How can a small protein grip a surface crowded with carboxylates, each comfortably surrounded by water? This site on aminoglycoside N(3)-acetyltransferase from Bacillaceae presents Asp177, Glu219, Glu220 and Glu223, along with loops that offer backbone groups and the nonpolar surfaces of Trp80, Ala82 and Pro83.

Target sequence: MTNEIHASTVLNTVDTLTRDLKINGIEEGDLLLVHASLSALGWVNGGSAAVIGALITAIGPDGTIVMPAQSGDLSDPSEWEAPAVPQAWWQTIRDTMPAYDPAITQTRGIGTIAEHFRTWPGTDRSLHPALSFSARGPLARTVLHPHPLACGLGEDSPLGRLYEHGAKVLFIGNGYDANTCFHLGEYIAPSPPMIEKGAPVLTDGVRQWITYEEVDLDEEVFEEIGRTFEETYPVHTGKIGDATAKVFALRDAVDASTTWFTAHRQTQTAD

Starting minibinder, 78 residues: QEDFSEEELRELRRLALRFRRVYRINPKWQSFDDQEQDLEQNDDIQQFFQLFVQERGLQQLGPEGLQQFFQEVKQVLQ

Computed backbone of the complex, before any changes:
Amino acid sequence: MTNEIHASTVLNTVDTLTRDLKINGIEEGDLLLVHASLSALGWVNGGSAAVIGALITAIGPDGTIVMPAQSGDLSDPSEWEAPAVPQAWWQTIRDTMPAYDPAITQTRGIGTIAEHFRTWPGTDRSLHPALSFSARGPLARTVLHPHPLACGLGEDSPLGRLYEHGAKVLFIGNGYDANTCFHLGEYIAPSPPMIEKGAPVLTDGVRQWITYEEVDLDEEVFEEIGRTFEETYPVHTGKIGDATAKVFALRDAVDASTTWFTAHRQTQTAD
Amino acid sequence: QEDFSEEELRELRRLALRFRRVYRINPKWQSFDDQEQDLEQNDDIQQFFQLFVQERGLQQLGPEGLQQFFQEVKQVLQ
Repeated sequence: MTNEIHASTVLNTVDTLTRDLKINGIEEGDLLLVHASLSALGWVNGGSAAVIGALITAIGPDGTIVMPAQSGDLSDPSEWEAPAVPQAWWQTIRDTMPAYDPAITQTRGIGTIAEHFRTWPGTDRSLHPALSFSARGPLARTVLHPHPLACGLGEDSPLGRLYEHGAKVLFIGNGYDANTCFHLGEYIAPSPPMIEKGAPVLTDGVRQWITYEEVDLDEEVFEEIGRTFEETYPVHTGKIGDATAKVFALRDAVDASTTWFTAHRQTQTAD
Repeated sequence: QEDFSEEELRELRRLALRFRRVYRINPKWQSFDDQEQDLEQNDDIQQFFQLFVQERGLQQLGPEGLQQFFQEVKQVLQ
């Protein structure tokens, strides 16, 4: 082995990433929901900052970037496994967990680019304690607000407004397993399975543990939905750095997932 | 790396995606950072794999299956 960076076949910079984005159909003024993997790009001079800078440059001042900003660890301790915590601790955890604060609460398990974007100057964040989005650009406030507790990824969430405004979805190295907009189809399809959730929130400046009902979300099927989606709808596939990139209409993806969940739930009820 | 059937690879991928959900909702994993800790040395992830293979009757995957599982986990957490 050498001391060089041999895992990457290209040198990525803000300028090369901007070019790659434009070649792959990202246009000035786009409303863009982004799923990005820093490691999939290969070595990037400037890391996540270079990627975010390239996105901002590619879409221009009239464009709006949106990323998931999920903080799923703001959740009920009864759901925690591998490892679980002792049940004797559950009520104390509920009573003392710091409340969601859009300025402070870190994202969880969605990659370095999304977390850096959350903190980027001019980025706003929606108010759902577990399932928020970050956005920057002229449509950011319109997309992000409101974000009601009982509709984390449904029609009254940022995903519904992304659908209404004709957003594009961009994958940089991510696949359909990470495609958050497929969740909107889980809400639209009839008879969604429901589960009770809990989260720490601020109500009039006072920290409270609240419970709410939410769709029992099922991302394990998303790669299957993605395969069907690509057979039926246009999806652009290309390269950004070393990463496989995909670009498609969010409406098409939501319509595909809605069809899938509608059919899947009918098949289960017929049993 | 290893010669797994297509079915075995799908199961290992499914397990890695299930682990990602667990990782995202369990704050105890916050002290476990890819940059600061080796995933392969973490007993909780190893136990998670063993419980899954036992539950699914996939014990034949053994140490090679565990190694492939770690590769899938690294991929889905990136």

All structures and binding effects here come from computation, not experiment. Each round makes replacements in the parent, the best binder so far.

## Round 1

Q: What follows from serine in place of Arg24 and methionine in place of Asp44? Arg24, in the first helix, contacts target Asp73, Arg108 and Gly109 and forms a salt bridge with Glu219. Asp44, in the second, touches target Pro83.

A: Predicted binding is weaker, so the parent stays. Met44 still touches target Pro83, but Ser24 keeps only a backbone hydrogen bond to Asp73, and binder Arg20 also loses target Glu219. Serine probably lacks the necessary reach and charge, though methionine may contribute.

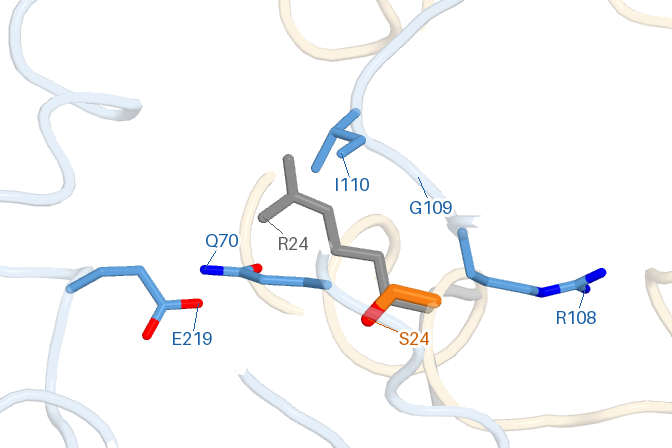
Serine (orange) in place of Arg24 (gray), with target Arg108, Gly109 and Glu219 in blue. In every panel, a dashed line is a polar contact in that particular model; the text goes by what most predictions agree on, which may be fewer bonds.

## Round 2

Q: Binder Arg13 pairs with target Asp177 and Glu223, while binder Ile25 rests against target Gly72 and Glu79. How does leucine in place of each fare?

A: The variant is far inferior by the score and is dropped. It cannot be placed reliably on the target. Leucine forms no salt bridges, a plausible cost at position 13.

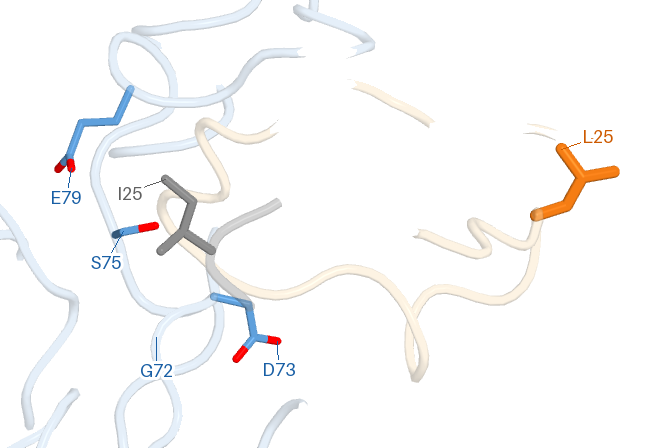
Leucine in place of Ile25, overlaid on the parent's pose near target Gly72 and Glu79.

## Round 3

Q: What about isoleucine in place of both Pro27 and Asp44? The loop proline lies against target Asp73 and Trp80, the aspartate against target Pro83.

A: Predicted binding is much weaker, and the parent remains. No dependable bound arrangement emerges. Proline's ring may hold the loop in shape, but its effect is not isolated.

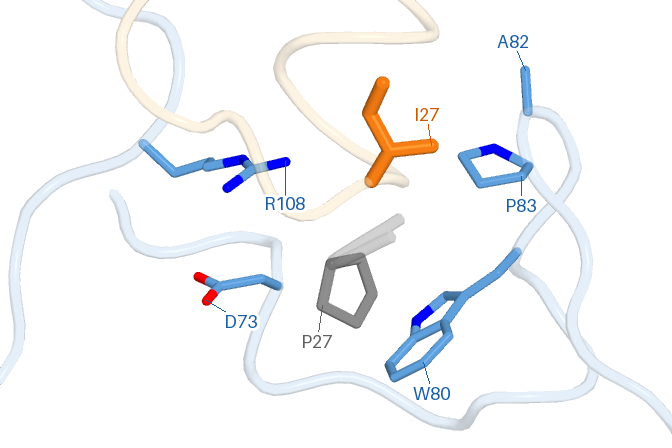
Isoleucine in place of Pro27, with target Asp73, Trp80 and Pro83.

## Round 4

Q: Binder Arg18 grazes target Glu220, and binder Val22 leans on target Glu81. What do asparagine in place of Arg18 and lysine in place of Val22 do?

A: By the score, the pair is far inferior and is discarded. With the complex uncertain, contacts cannot explain why. Putting lysine near a glutamate evidently guarantees nothing.

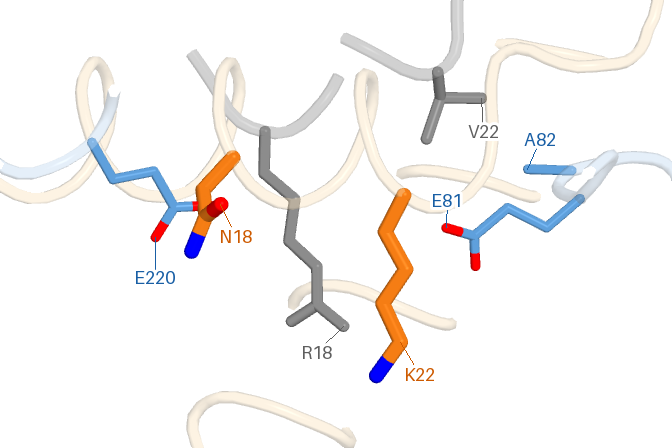
Lysine in place of Val22 and asparagine in place of Arg18, overlaid on the parent's pose near target Glu81 and Glu220.

## Round 5

Q: How does the binder respond to lysine in place of both Arg13, which bridges target Asp177 and Glu223, and Asp44, which touches target Pro83?

A: Much weaker predicted binding leaves the parent standing. The variant has no trustworthy placement. Lysine may span two acids less readily than arginine, or the charge reversal at position 44 may be responsible.

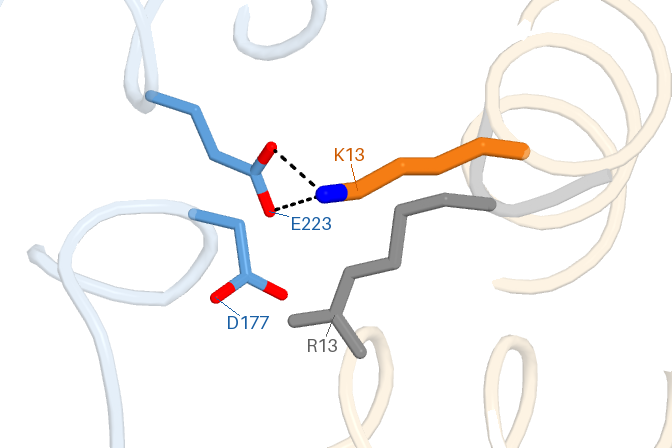
Lysine in place of Arg13, with target Asp177 and Glu223.

## Round 6

Q: What comes of glutamine in place of Ile25 and asparagine in place of Asp44? Ile25 touches target Gly72 and Glu79, its backbone bonding to Ser75 and Trp80. Asp44 meets target Pro83.

A: The variant is superior by the score and becomes the parent. Gln25 hydrogen-bonds to target Glu79 and retains the backbone bond to Trp80, while Asn44 makes no lasting contact. Binder Arg14 gains a salt bridge to target Glu224, though binder Arg24 loses its own to Glu219. An amide plausibly suits the neighbouring carboxylate, but removing the charge at position 44 could also help.

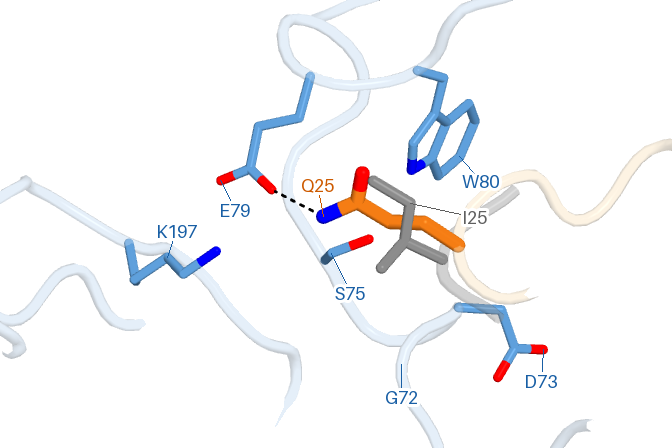
Glutamine in place of Ile25, with target Gly72, Glu79 and Trp80.

## Round 7

Q: Binder Leu17 sits against target Asp177 and Glu220, while binder Phe32, in the loop, has no regular target partner. What happens with valine in place of Leu17 and isoleucine in place of Phe32?

A: Predicted binding is stronger, and both replacements carry forward. Val17 touches target Glu219 and Glu220, Ile32 remains unengaged, and binder Asp34 now nestles against target Thr112. A smaller side chain may fit better among the acids, or the loop may settle differently.

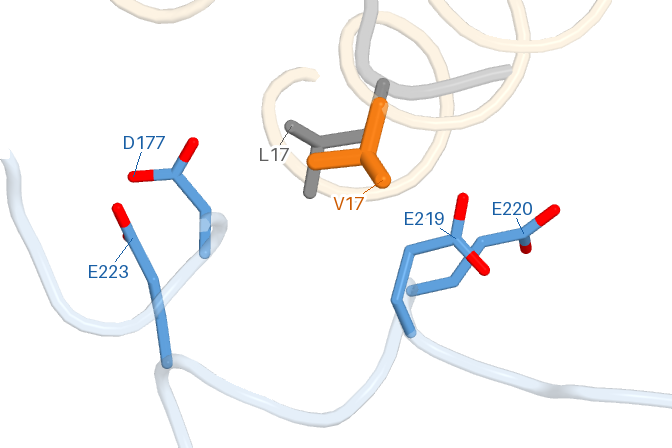
Valine in place of Leu17, with target Asp177, Glu219 and Glu220.

## Round 8

Q: What is the effect of arginine in place of Val17 and asparagine in place of Arg56? Val17 contacts target Glu219 and Glu220; Arg56, in the second helix, pairs with target Glu81.

A: This variant is far inferior by the score and is set aside. Arg17 gains a salt bridge to target Glu223, but Asn56 loses Glu81, and binder Arg21 loses target Leu217 and Glu219. The long arginine may gain its partner by disturbing its neighbours.

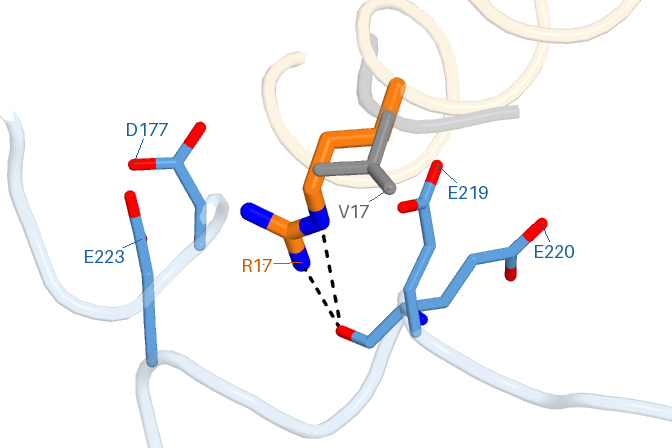
Arginine in place of Val17, with target Glu219, Glu220 and Glu223.

## Round 9

Q: Binder Gln35 touches target Leu38. Binder Glu55 bonds to the backbone of target Ala82 but lies near the like-charged Glu81. How do isoleucine in place of Gln35 and lysine in place of Glu55 fare?

A: Predicted binding is far weaker, so neither is kept. Neither new residue holds a target contact, and binder Asn26 and Trp29 lose bonds to the target backbone. These losses probably outweigh any relief of repulsion.

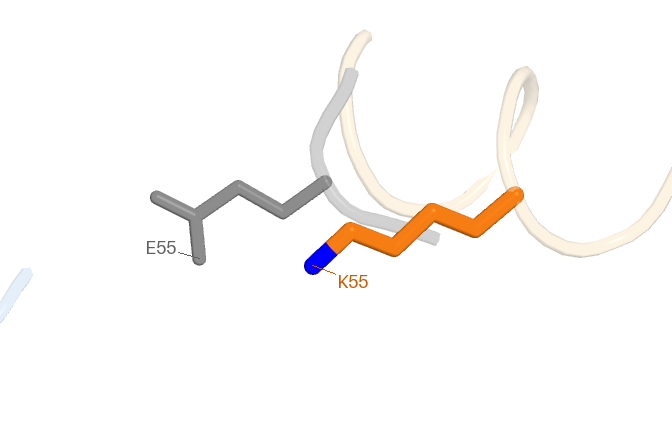
Lysine in place of Glu55, with the parent overlaid on the new pose and no target residue near enough to draw.

## Round 10

Q: What about lysine in place of Arg18 and proline in place of Arg21? These arginines pair with target Glu220 and Glu219 respectively, and the latter also bonds to the backbone of target Leu217.

A: The parent stays, as the variant is far inferior by the score. No reliable complex is modelled. Proline removes a charge and may distort the first helix, though lysine's share is unknown.

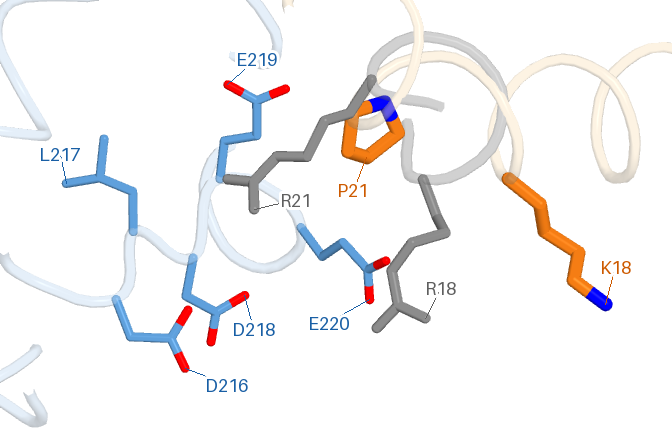
Proline in place of Arg21 and lysine in place of Arg18, with target Leu217, Glu219 and Glu220.

## Round 11

Q: Binder Gln37 has no consistent target contact, whereas binder Arg56 pairs with target Glu81. What follows from glutamate in place of Gln37 and asparagine in place of Arg56?

A: Predicted binding is essentially unchanged, and the parent is retained. Neither new residue engages the target, and binder Arg21 switches from target Glu219 to Glu220. The Arg56 salt bridge appears dispensable, pointing to Arg17 as the likelier problem in round 8.

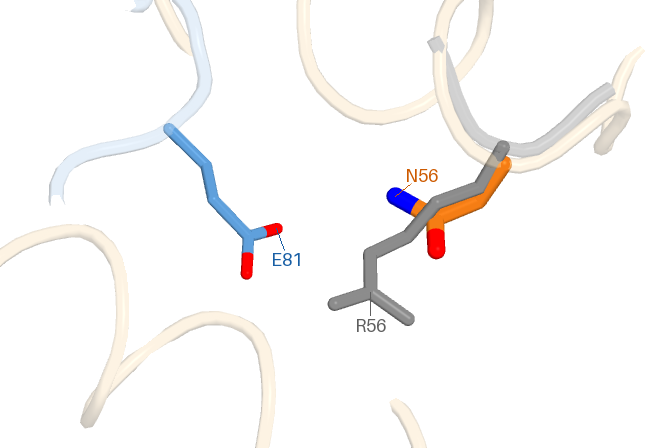
Asparagine in place of Arg56, with target Glu81.

## Round 12

Q: What do proline in place of Arg20 and valine in place of Gln25 bring? Arg20 holds both the side chain and backbone of target Asp177; Gln25 bonds to target Glu79 and Trp80.

A: They give much weaker predicted binding and are dropped. The binder's placement is uncertain. Neither side chain can hydrogen-bond, and proline probably disrupts the helix too.

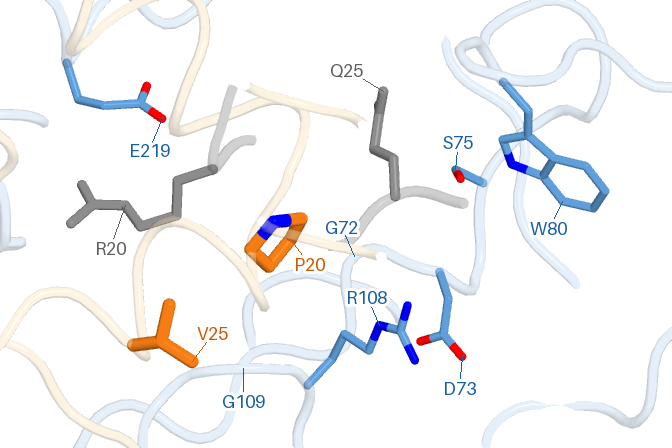
Valine in place of Gln25 and proline in place of Arg20, overlaid on the parent's pose near target Trp80, Arg108 and Glu219.

## Round 13

Q: Binder Phe48 rests on target Ala82, and Val76, in the binder's third helix, brushes target Asp177. How do leucine in place of Phe48 and tyrosine in place of Val76 compare?

A: The result is inferior by the score and is not kept. Leu48 still touches target Ala82. Tyr76 reaches target Asp177 and hydrogen-bonds to Glu223, which loses its salt bridge to binder Arg13. Competition for that acid may explain the decline, as may the smaller leucine.

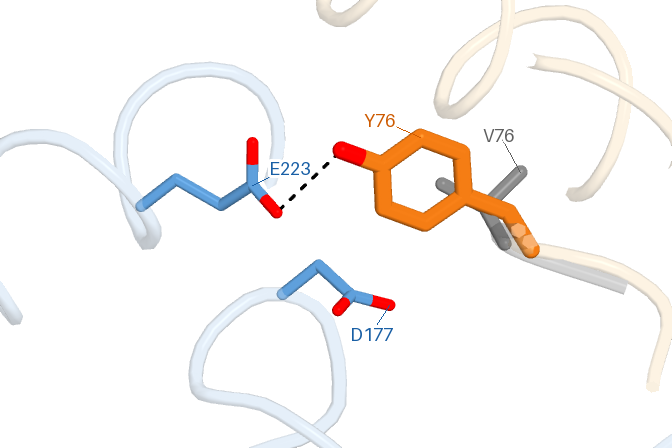
Tyrosine in place of Val76, with target Asp177 and Glu223.

## Round 14

Q: What happens with alanine in place of Val22 and asparagine in place of Asp34? Val22 touches target Glu81, while Asp34 hydrogen-bonds to target Leu38, Ser39 and Thr112.

A: Predicted binding is weaker, and the parent holds. Ala22 keeps its contact, but Asn34 merely grazes target Ser39. The lost network probably needs a carboxylate, whose oxygens both accept hydrogen bonds, although alanine may share the blame.

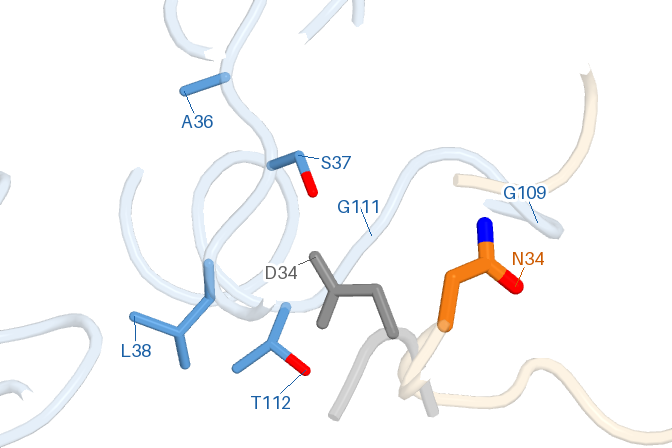
Asparagine in place of Asp34, with target Leu38, Gly111 and Thr112.

## The resulting design

The best design comes from round 7 and is far superior to the start by the score. It carries valine in place of Leu17, glutamine in place of Ile25, isoleucine in place of Phe32 and asparagine in place of Asp44.

Final sequence: QEDFSEEELRELRRLAVRFRRVYRQNPKWQSIDDQEQDLEQNDNIQQFFQLFVQERGLQQLGPEGLQQFFQEVKQVLQ

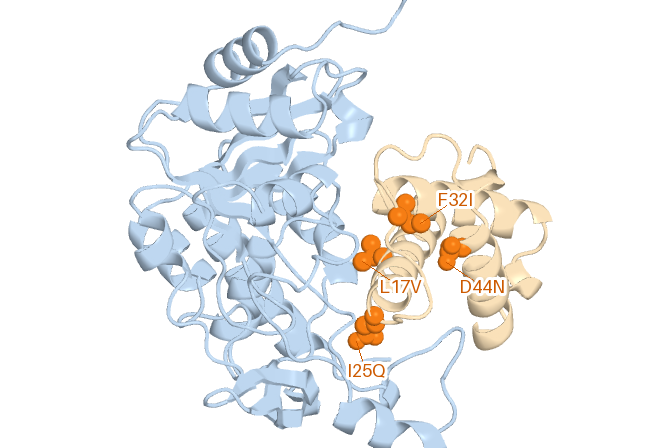
The final complex, with the target pale blue, the binder pale orange and the replaced side chains as orange spheres.

The predictions favor a first helix whose arginines at 13, 14, 18, 20 and 21 pair with the target's acids, with compact valine at 17, arginine at 24 reaching target Gly109, and an amide at 25 for target Glu79. Binder Pro27, Trp29 and Phe48 supply rings against the target's Trp80 to Pro83 loop, while the carboxylates of binder Asp34 and Glu55 accept bonds from the target backbone.

Because replacements come in pairs, individual preferences remain inferences. Within that limit, the predictions favor avoiding proline in the first helix, bulky additions that displace existing salt bridges, and the assumption that lysine can stand in for arginine, or asparagine for a well-connected aspartate.